Biochemist: The only tryptophan in bacterial small ribosomal subunit protein bS16 lies in the site this antibody Fv faces.

The target is: MLRIRLQRFGTKNEPTYRLVVAEQHIRRDGRFVEVLGHYNPSARGKATPLVINVERVDHWIKLGAQPSDTAKSLVKRARATIKA

The starting design is: VH: QVQLTESGPGLVAPSQSLSITCTVSGFSLTSYNVHWVRQPPGKGLEWLVVIYLVGTTEYNSALKSRLSISKDNSKSQVFLKMNSLQTDDTAMYYCARSWETFYWGQGTTLTVSS VL: DIELTQSPATLSVTPGDSVSLSCRASQSVSRFLHWYQQKSHESPRLLIKYASELESGIPSRFSGSGSGTDFTLSINSVETEDFGMYFCQQLYSSEWTFGGGTKLEIK

Modelled complex:
């Protein structure tokens, strides 16, 4: 039922993404239950490209939310950064 | 028109329990989360609880032992209960719809006094 | 819990002045911070979403900036209708914490 996936934000030429928990049948750019983080693949300088609240991700996974493959990868990166 | 209307007892004695109802119109409780937020007189806003569109709930950890939230989707009502009221629970109580941002009701005043 | 500290607590200005209000988070909230205005005896009114996005219907003299832990609400040329309380709110964590507020009052 619930999915953890990227939702596109930002501009056409400089997209940014939010990691969200949303209902499976809602379009990727539709409504969501909660925002779990942000991802800016084009981050430059001092900007942080990835921020994920892994505790909130784990909360929703325990409640049955299914992360996409991309979401799983980003969460794994975020966990590694926190341990550093 | 989107509208949230809070109704409650107004005045309650200490140690008693509060029940406040948020009646909504213009949207479905299966499509939006609803929060309760309170504001003591002359003070800031304190988030209390959310009931998500899917029916799960989360509580302010400091108040969790005293709070419960439920809803009736078919009646478009959200219910807040709070036990063991004390005078510092005196506040304006708001319900607010959220999707992207909060859309607030008008609020209802609760006074806890003997 | 993520704490939001707003400063100053009170800001006294003359209409026409330009002002900046600060909101500092105890840990990063990325860009997931909203600004609200609350006038006496009214519910909060959304001004800025996601740190810098002006809400529809809000005058362009309002703007927001910042990310991470430091956020600013700016009002260019304050008007008499702008006096009241201003709150920030973080949407990064489930407790949806609000700042303590800044009172904007006439000098």
């Amino acid at each position: 039922m619930l999915r953890i996936r990227l939702q596109r934000f930002g501009t056409k030429n400089e997209p940014t993404y939010r990691l969200v928990v949303a209902e499976q049948h809602i379009r990727r750019d539709g409504r969501f239950v909660e925002v779990l983080g942000h991802y800016n693949p084009s981050a430059r300088g001092k900007a942080t490209p990835l921020v994920i609240n892994v505790e909130r991700v784990d909360h929703w996974i325990k409640l049955g939310a299914q992360p996409s493959d991309t979401a799983k990868s980003l969460v794994k990166r975020a966990r590694a950064t926190i341990k550093a | 028109q989107v509208q949230l209307t809070e109704s409650g007892p107004g005045l309650v004695a200490p140690s008693q329990s509060l029940s406040i109802t948020c009646t909504v119109s213009g949207f479905s409780l299966t499509s939006y989360n609803v929060h309760w937020v309170r504001q003591p007189p002359g003070k800031g806003l304190e988030w209390l609880v959310v009931i998500y569109l899917v029916g799960t709930t989360e509580y302010n950890s400091a108040l969790k032992s005293r709070l419960s939230i439920s809803k009736d989707n078919s009646k478009s009502q959200v219910f807040l209960k709070m036990n063991s009221l004390q005078t510092d629970d005196t506040a304006m109580y708001y319900c607010a719809r959220s999707w992207e941002t909060f859309y607030w009701g008008q609020g209802t005043t609760l006074t806890v006094s003997s | 819990d993520i704490e939001l500290t707003q400063s100053p607590a009170t800001l006294s200005v003359t209409p026409g002045d330009s002002v900046s209000l600060s909101c500092r988070a105890s840990q990063s909230v990325s860009r997931f911070l909203h600004w609200y205005q609350q006038k006496s005896h009214e519910s909060p009114r959304l001004l800025i979403k996601y740190a810098s996005e002006l809400e529809s219907g809000i005058p362009s003299r309002f703007s927001g900036s910042g990310s991470g832990t430091d956020f600013t609400l700016s009002i260019n040329s304050v008007e008499t209708e702008d006096f009241g309380m201003y709150f920030c709110q973080q949407l990064y964590s489930s407790e949806w914490t609000f700042g303590g507020g800044t009172k904007l009052e006439i000098k």

How do they meet?

Structural biologist: Every structure and binding outcome here is computed, not measured. H: and L: mark the binder's heavy and light chains, each numbered sequentially, and unprefixed residues are the target's. That tryptophan, Trp60, lies against H:Tyr52, while L:Phe32 rests on Arg18, Val35 and Gly37.

Biochemist: What happens to binding in the L:p.Phe32Val/L:p.Tyr92Arg mutant?

Structural biologist: It is predicted to fall sharply. Besides the CDR-L1 phenylalanine, this removes a CDR-L3 tyrosine that touches Val51 and Asn53 and hydrogen-bonds to the latter's backbone. No reliable pose emerges, and neither substitution can be blamed alone.

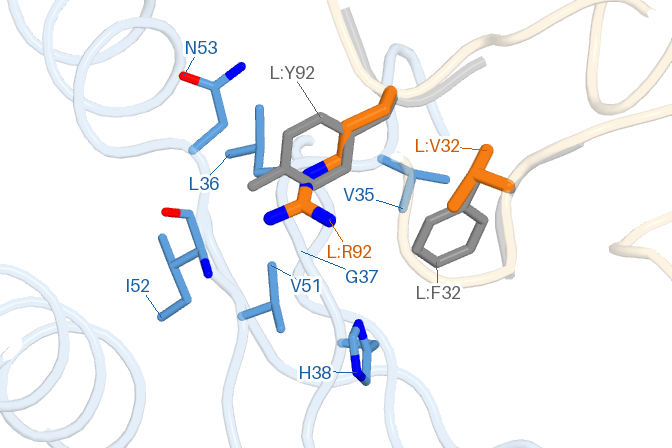
L:p.Phe32Val/L:p.Tyr92Arg overlaid on the earlier pose near Val35, Gly37, Val51 and Asn53, with old side chains gray, new ones orange and target residues blue. Here and below, any dashes link polar atoms that lie close in one sampled model; some don't hold up in repeat predictions, and the text doesn't count them.

Biochemist: With L:p.Tyr92Lys, is binding tightened or loosened?

Structural biologist: Tightened, in the model, making this the working design. Lysine gives up the ring's packing but has a backbone hydrogen bond with Asn53 and a salt bridge to helical Glu55, so charge pairing probably helps. H:Glu100 also gains a salt bridge to Arg18.

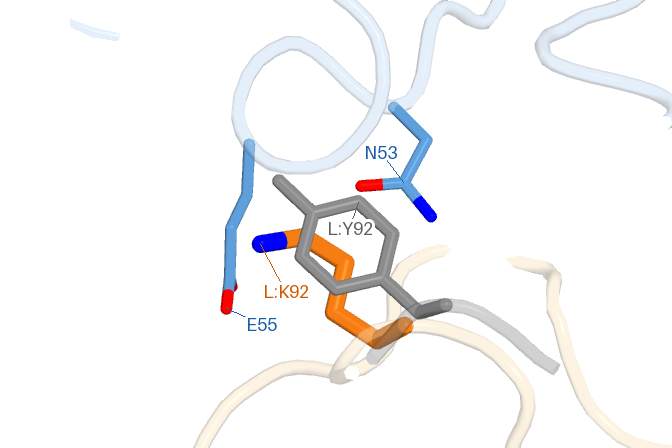
L:p.Tyr92Lys beside Asn53 and Glu55, with the old binder overlaid on the new pose.

Biochemist: Is the effect of L:p.Phe32Leu/L:p.Ser94Arg on affinity positive, negative or null?

Structural biologist: Strongly negative, by prediction, with no dependable pose. In the working design, L:Phe32 covers Gly37, Val51, Ile52 and Asn53, while L:Ser94 grazes Glu55 and Arg56. Leucine may cover less surface, or the new arginine may repel Arg56.

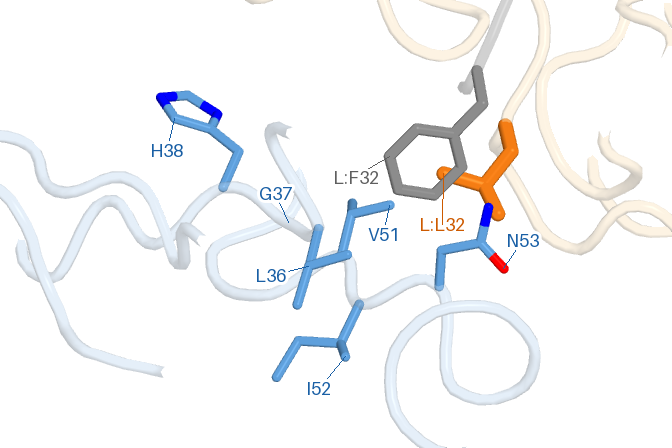
L:p.Phe32Leu near Gly37, Val51, Ile52 and Asn53.

Biochemist: Is H:p.Ser31Thr/H:p.Val54Tyr likely to strengthen binding?

Structural biologist: No, it is expected to weaken it. Threonine loses serine's faint contact with Arg31. In CDR-H2, tyrosine trades valine's packing against Glu23 for a hydrogen bond and reaches Leu2. However, H:Glu58 loses its hydrogen bond to His59, which may offset those gains.

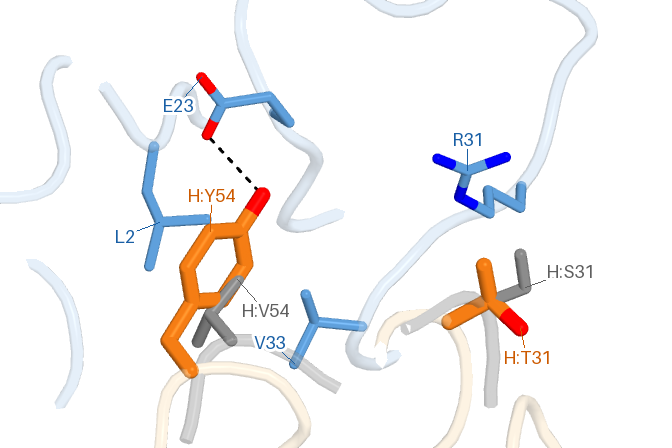
H:p.Ser31Thr/H:p.Val54Tyr with Leu2, Glu23 and Arg31.

Biochemist: What does H:p.Leu53Phe/H:p.Glu100Arg do to binding?

Structural biologist: Predicted binding drops steeply. Phenylalanine keeps leucine's contacts with Glu23 and Val33 and adds Arg31 and Phe32. But reversing the CDR-H3 charge removes its Arg18 salt bridge and leaves it without a stable partner, plausibly the larger cost. L:Phe32 also slips off Val51 and Ile52.

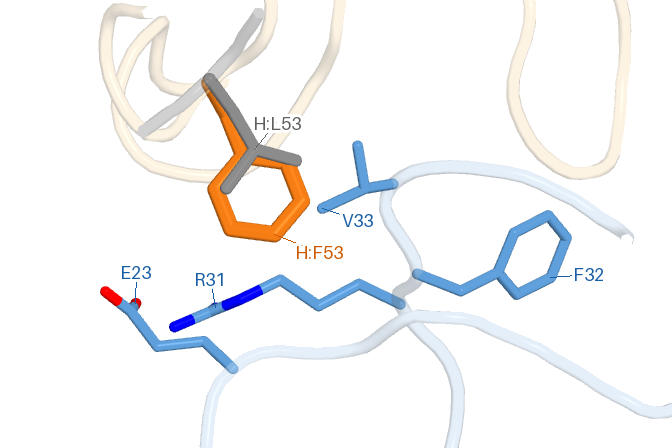
H:p.Leu53Phe among Glu23, Arg31, Phe32 and Val33.

Biochemist: Does L:p.Leu91Arg tighten or loosen binding?

Structural biologist: It loosens it, as modelled. The backbone hydrogen bond to Asn53 survives, and arginine adds a salt bridge to Glu34. It also presses against the positive Arg56, which loses contact with L:Trp96. That repulsion and lost packing may outweigh the bridge.

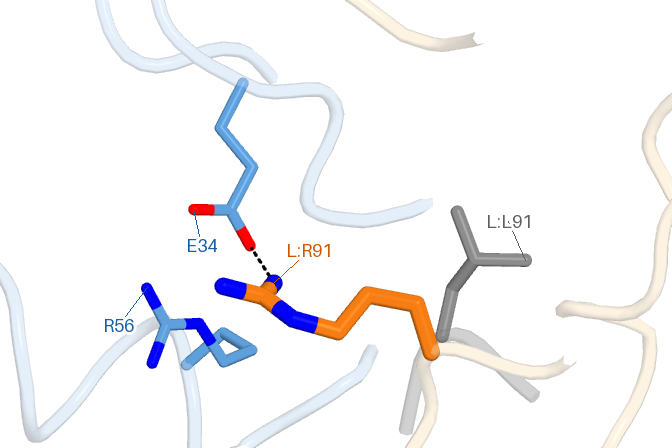
L:p.Leu91Arg with Glu34 and Arg56.

Biochemist: Is H:p.Tyr52Asn/L:p.Phe32Tyr positive, negative or null for affinity?

Structural biologist: The computed effect is strongly negative. H:Tyr52 normally lies against Val33 and Trp60 and hydrogen-bonds to Arg56. Asparagine is much shorter, and the hydroxyl added at L:32 may fit poorly near Val51 and Ile52. Without a trustworthy pose, both explanations are conjecture.

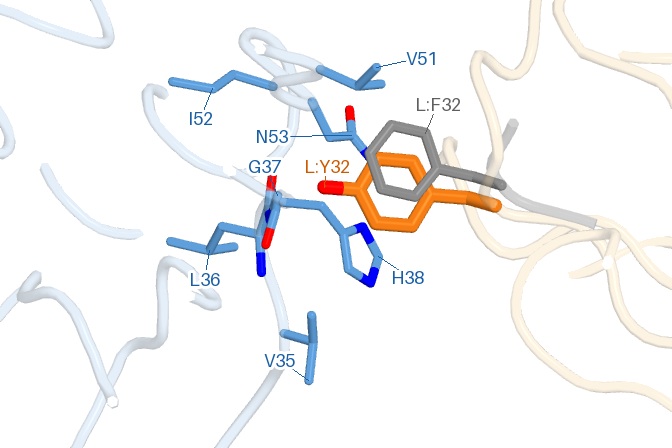
L:p.Phe32Tyr overlaid on the earlier pose near Gly37, Val51, Ile52 and Asn53.

Biochemist: Is H:p.Asn33Phe/L:p.Trp96Asn likely to strengthen binding?

Structural biologist: No, predicted binding is far weaker, and the binder's placement becomes uncertain. Phenylalanine's side chain cannot reproduce asparagine's hydrogen bond to the Val33 backbone, and the tryptophan lying against Arg56 is gone. Either loss could matter.

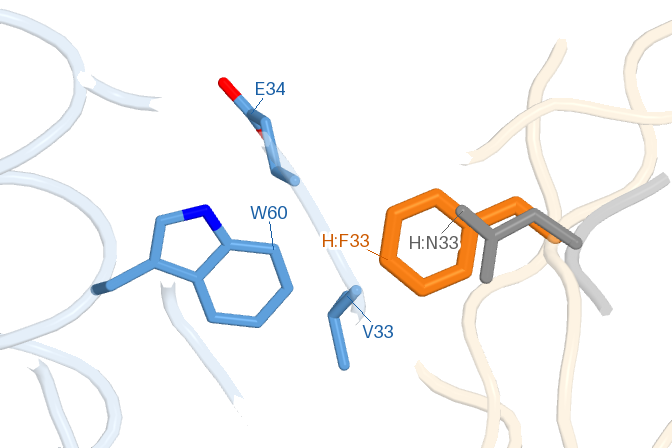
H:p.Asn33Phe overlaid on the earlier pose near Val33, Glu34 and Trp60.

Biochemist: What happens to binding with H:p.Trp99Asn/L:p.Leu91Arg?

Structural biologist: It is predicted to rise, and both substitutions join the working design. Tryptophan touches Arg31 and Phe32, whereas asparagine keeps only Phe32. L:Arg91 retains the Asn53 backbone bond and again sits near Arg56. Since that arginine alone is unfavorable, the CDR-H3 change makes the difference here, though the contacts don't show why.

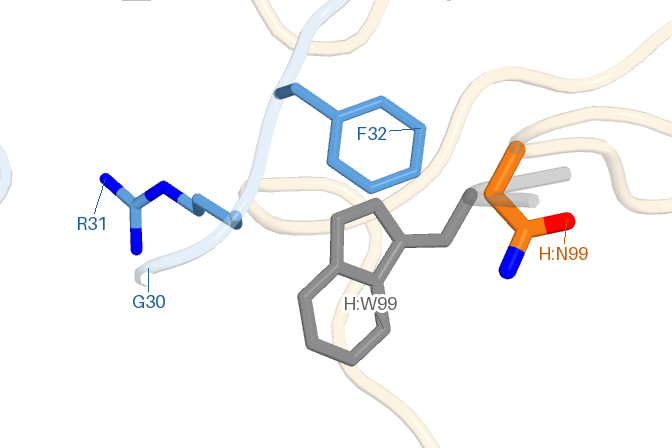
H:p.Trp99Asn beside Gly30, Arg31 and Phe32.

Biochemist: With H:p.Ser31Asp, is binding tightened or loosened?

Structural biologist: Seemingly neither, in the prediction, so the working design stands. Where serine only brushes the loop residue Arg31, aspartate packs against it and forms a salt bridge. The cost of stripping water from both charges may cancel the attraction.

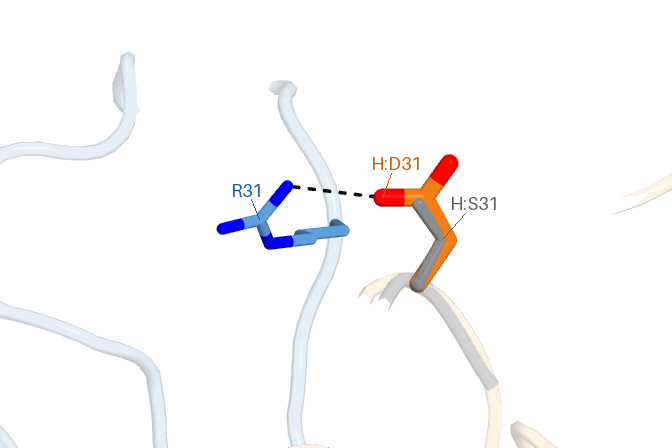
H:p.Ser31Asp beside Arg31.

Biochemist: Is the effect of H:p.Ser31Asp/L:p.Ser52Asn positive, negative or null?

Structural biologist: Essentially null, as computed, and neither is kept. The Arg31 salt bridge appears again, while L:52, in CDR-L2, makes no lasting target contact as either serine or asparagine.

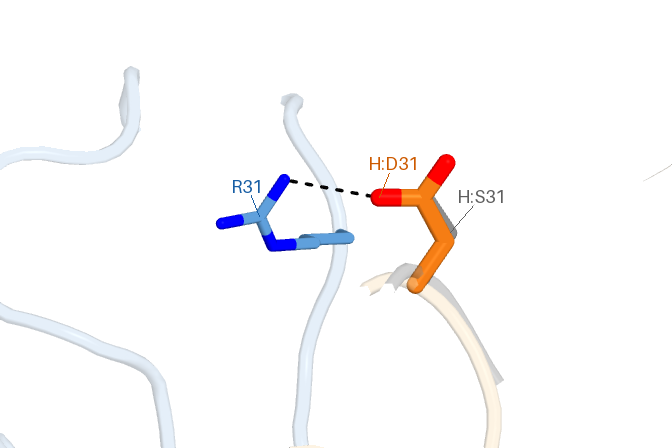
The H:p.Ser31Asp substitution of this pair, with Arg31.

Biochemist: Is H:p.Val54Asp/H:p.Glu100Asp likely to strengthen binding?

Structural biologist: No, it is expected to weaken it greatly, and no pose is convincing. One aspartate replaces a valine touching Glu23, inviting repulsion. The other shortens a glutamate that pairs with Arg18 and touches Phe32 and Val35, perhaps keeping the charge but losing the reach.

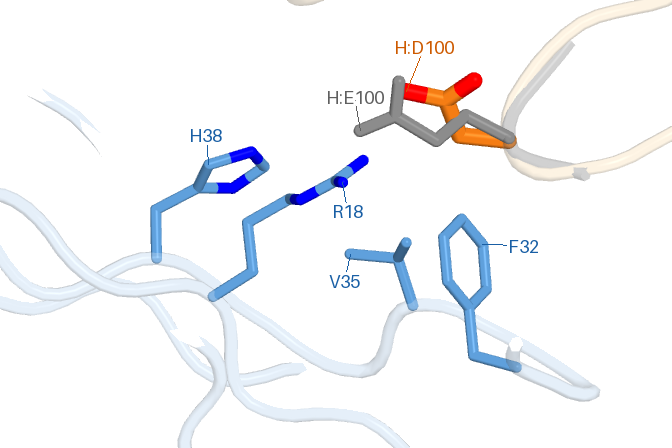
H:p.Glu100Asp overlaid on the earlier pose near Arg18, Phe32 and Val35.

Biochemist: What happens to binding in the H:p.Thr30Asp/H:p.Asn33Lys mutant?

Structural biologist: Modelled binding goes down. H:Thr30 has a backbone hydrogen bond with Arg31, which aspartate only skims. Lysine preserves asparagine's bond to the Val33 backbone. Elsewhere H:Tyr52 gains a hydrogen bond to Glu34, but H:Glu58 loses packing against His59. The losses may dominate.

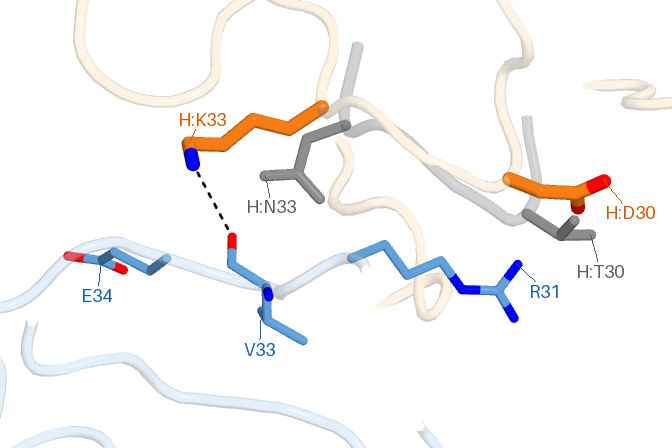
H:p.Thr30Asp/H:p.Asn33Lys with Arg31, Val33 and Glu34.

Biochemist: Does H:p.Tyr52Asn/L:p.Arg31Ile tighten or loosen binding?

Structural biologist: Neither appreciably, by prediction, so it is not carried forward. Asparagine keeps Val33 but loses Trp60 and Arg56. Isoleucine settles against His38 and Val51, where arginine hardly reaches Val51, and L:Glu53 gains a salt bridge to Arg18, possibly compensating. This casts suspicion on L:p.Phe32Tyr in the earlier pairing, although the backgrounds differ.

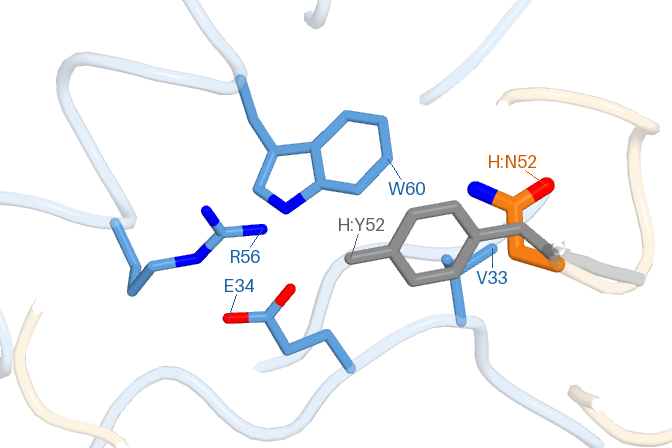
H:p.Tyr52Asn with Val33, Glu34, Arg56 and Trp60.

Biochemist: Is H:p.Asn99Val/L:p.Phe32Met positive, negative or null for affinity?

Structural biologist: Strongly negative, in the model. Valine keeps the contact with the target's Phe32 and adds Glu34. Methionine holds only Asn53, losing Gly37, Val51 and Ile52. A flexible chain probably substitutes poorly for the flat ring, though valine may contribute too.

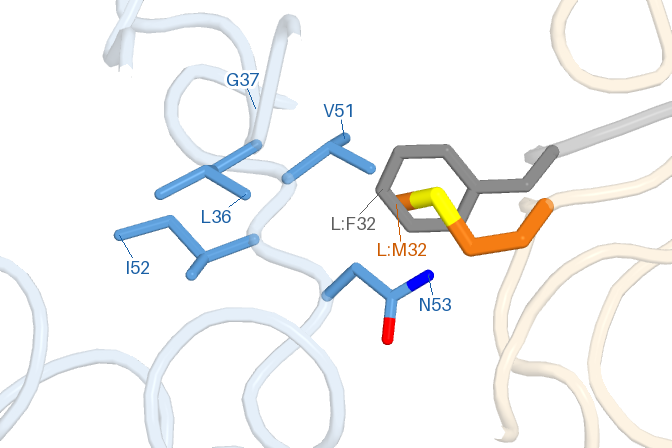
L:p.Phe32Met near Gly37, Val51, Ile52 and Asn53.

Biochemist: Is H:p.Tyr52Val/L:p.Phe32Gln likely to strengthen binding?

Structural biologist: No, much weaker binding is predicted, without a settled pose. Valine lacks tyrosine's reach toward Trp60 and its capacity to hydrogen-bond with Arg56, while glutamine brings a polar amide to the patch around Val51 and Ile52. Their effects cannot be separated.

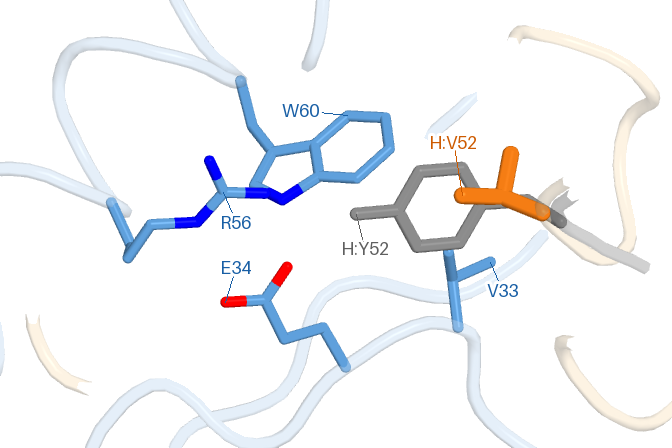
H:p.Tyr52Val overlaid on the earlier pose near Val33, Arg56 and Trp60.

Biochemist: What happens to binding with H:p.Ser31Asp/H:p.Ser98Asp?

Structural biologist: It is predicted to go up, and both enter the working design. H:Asp31 again turns a glancing Arg31 contact into a salt bridge. That alone is neutral, so H:Asp98 appears to tip the balance, though neither it nor the serine stably touches the target. The effect may be indirect: L:Ser93 gains a hydrogen bond to Glu55, L:Trp96 returns to Arg56, and L:Arg91 no longer crowds that residue's charge.

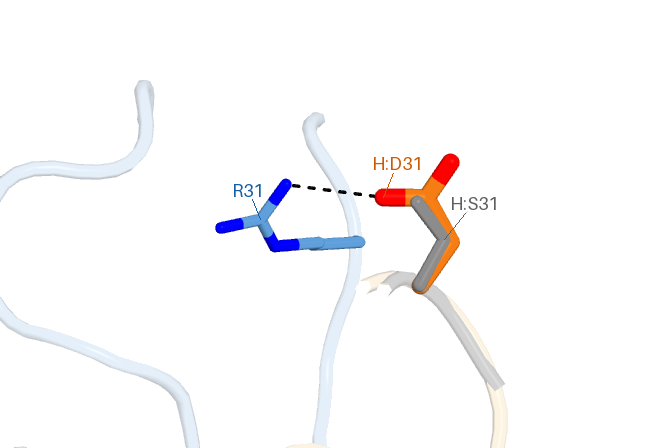
H:p.Ser31Asp next to Arg31.

Biochemist: Which design comes out best overall?

Structural biologist: This one, combining H:p.Ser31Asp/H:p.Ser98Asp/H:p.Trp99Asn with L:p.Leu91Arg/L:p.Tyr92Lys. It is predicted to bind far better than the starting design, with a confidently modelled interface.

Its sequence is: VH: QVQLTESGPGLVAPSQSLSITCTVSGFSLTDYNVHWVRQPPGKGLEWLVVIYLVGTTEYNSALKSRLSISKDNSKSQVFLKMNSLQTDDTAMYYCARDNETFYWGQGTTLTVSS VL: DIELTQSPATLSVTPGDSVSLSCRASQSVSRFLHWYQQKSHESPRLLIKYASELESGIPSRFSGSGSGTDFTLSINSVETEDFGMYFCQQRKSSEWTFGGGTKLEIK

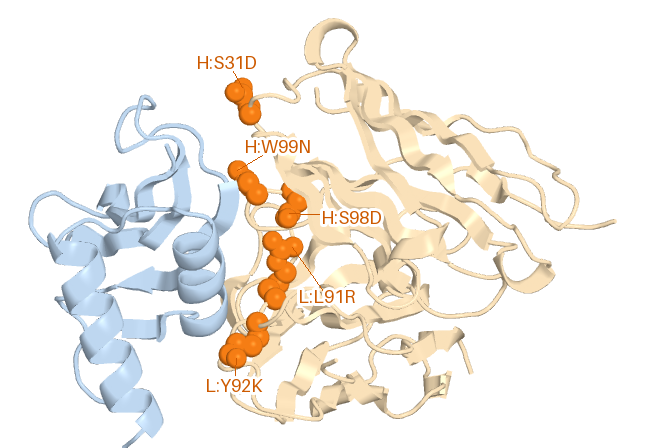
The whole final complex, with the target pale blue, the binder pale orange and side chains that differ from the start as orange spheres.

Biochemist: What does this target want from a binder?

Structural biologist: The predictions favor phenylalanine at L:32 against Val51, Ile52 and Asn53. Every mutant replacing it fares far worse, though each carries a second substitution. They also favor complementary charges with enough reach: L:Lys92 for Glu55, H:Glu100 for Arg18 and H:Glu58 for Arg56. H:Asn33 supplies a hydrogen bond to the Val33 backbone, while H:Leu53, H:Val54, L:Trp96 and H:Tyr52 supply packing, the last being replaceable in at least one setting.

Some preferences appear in combination: the smaller, polar H:Asn99 with L:Arg91, and H:Asp98 with H:Asp31. The predictions argue against crowding Arg56 with positive charge and, less cleanly, against shortening or reversing H:Glu100 or placing an acid beside Glu23. An added salt bridge does not by itself ensure better predicted binding, so it should be weighed alongside what happens to the neighboring contacts.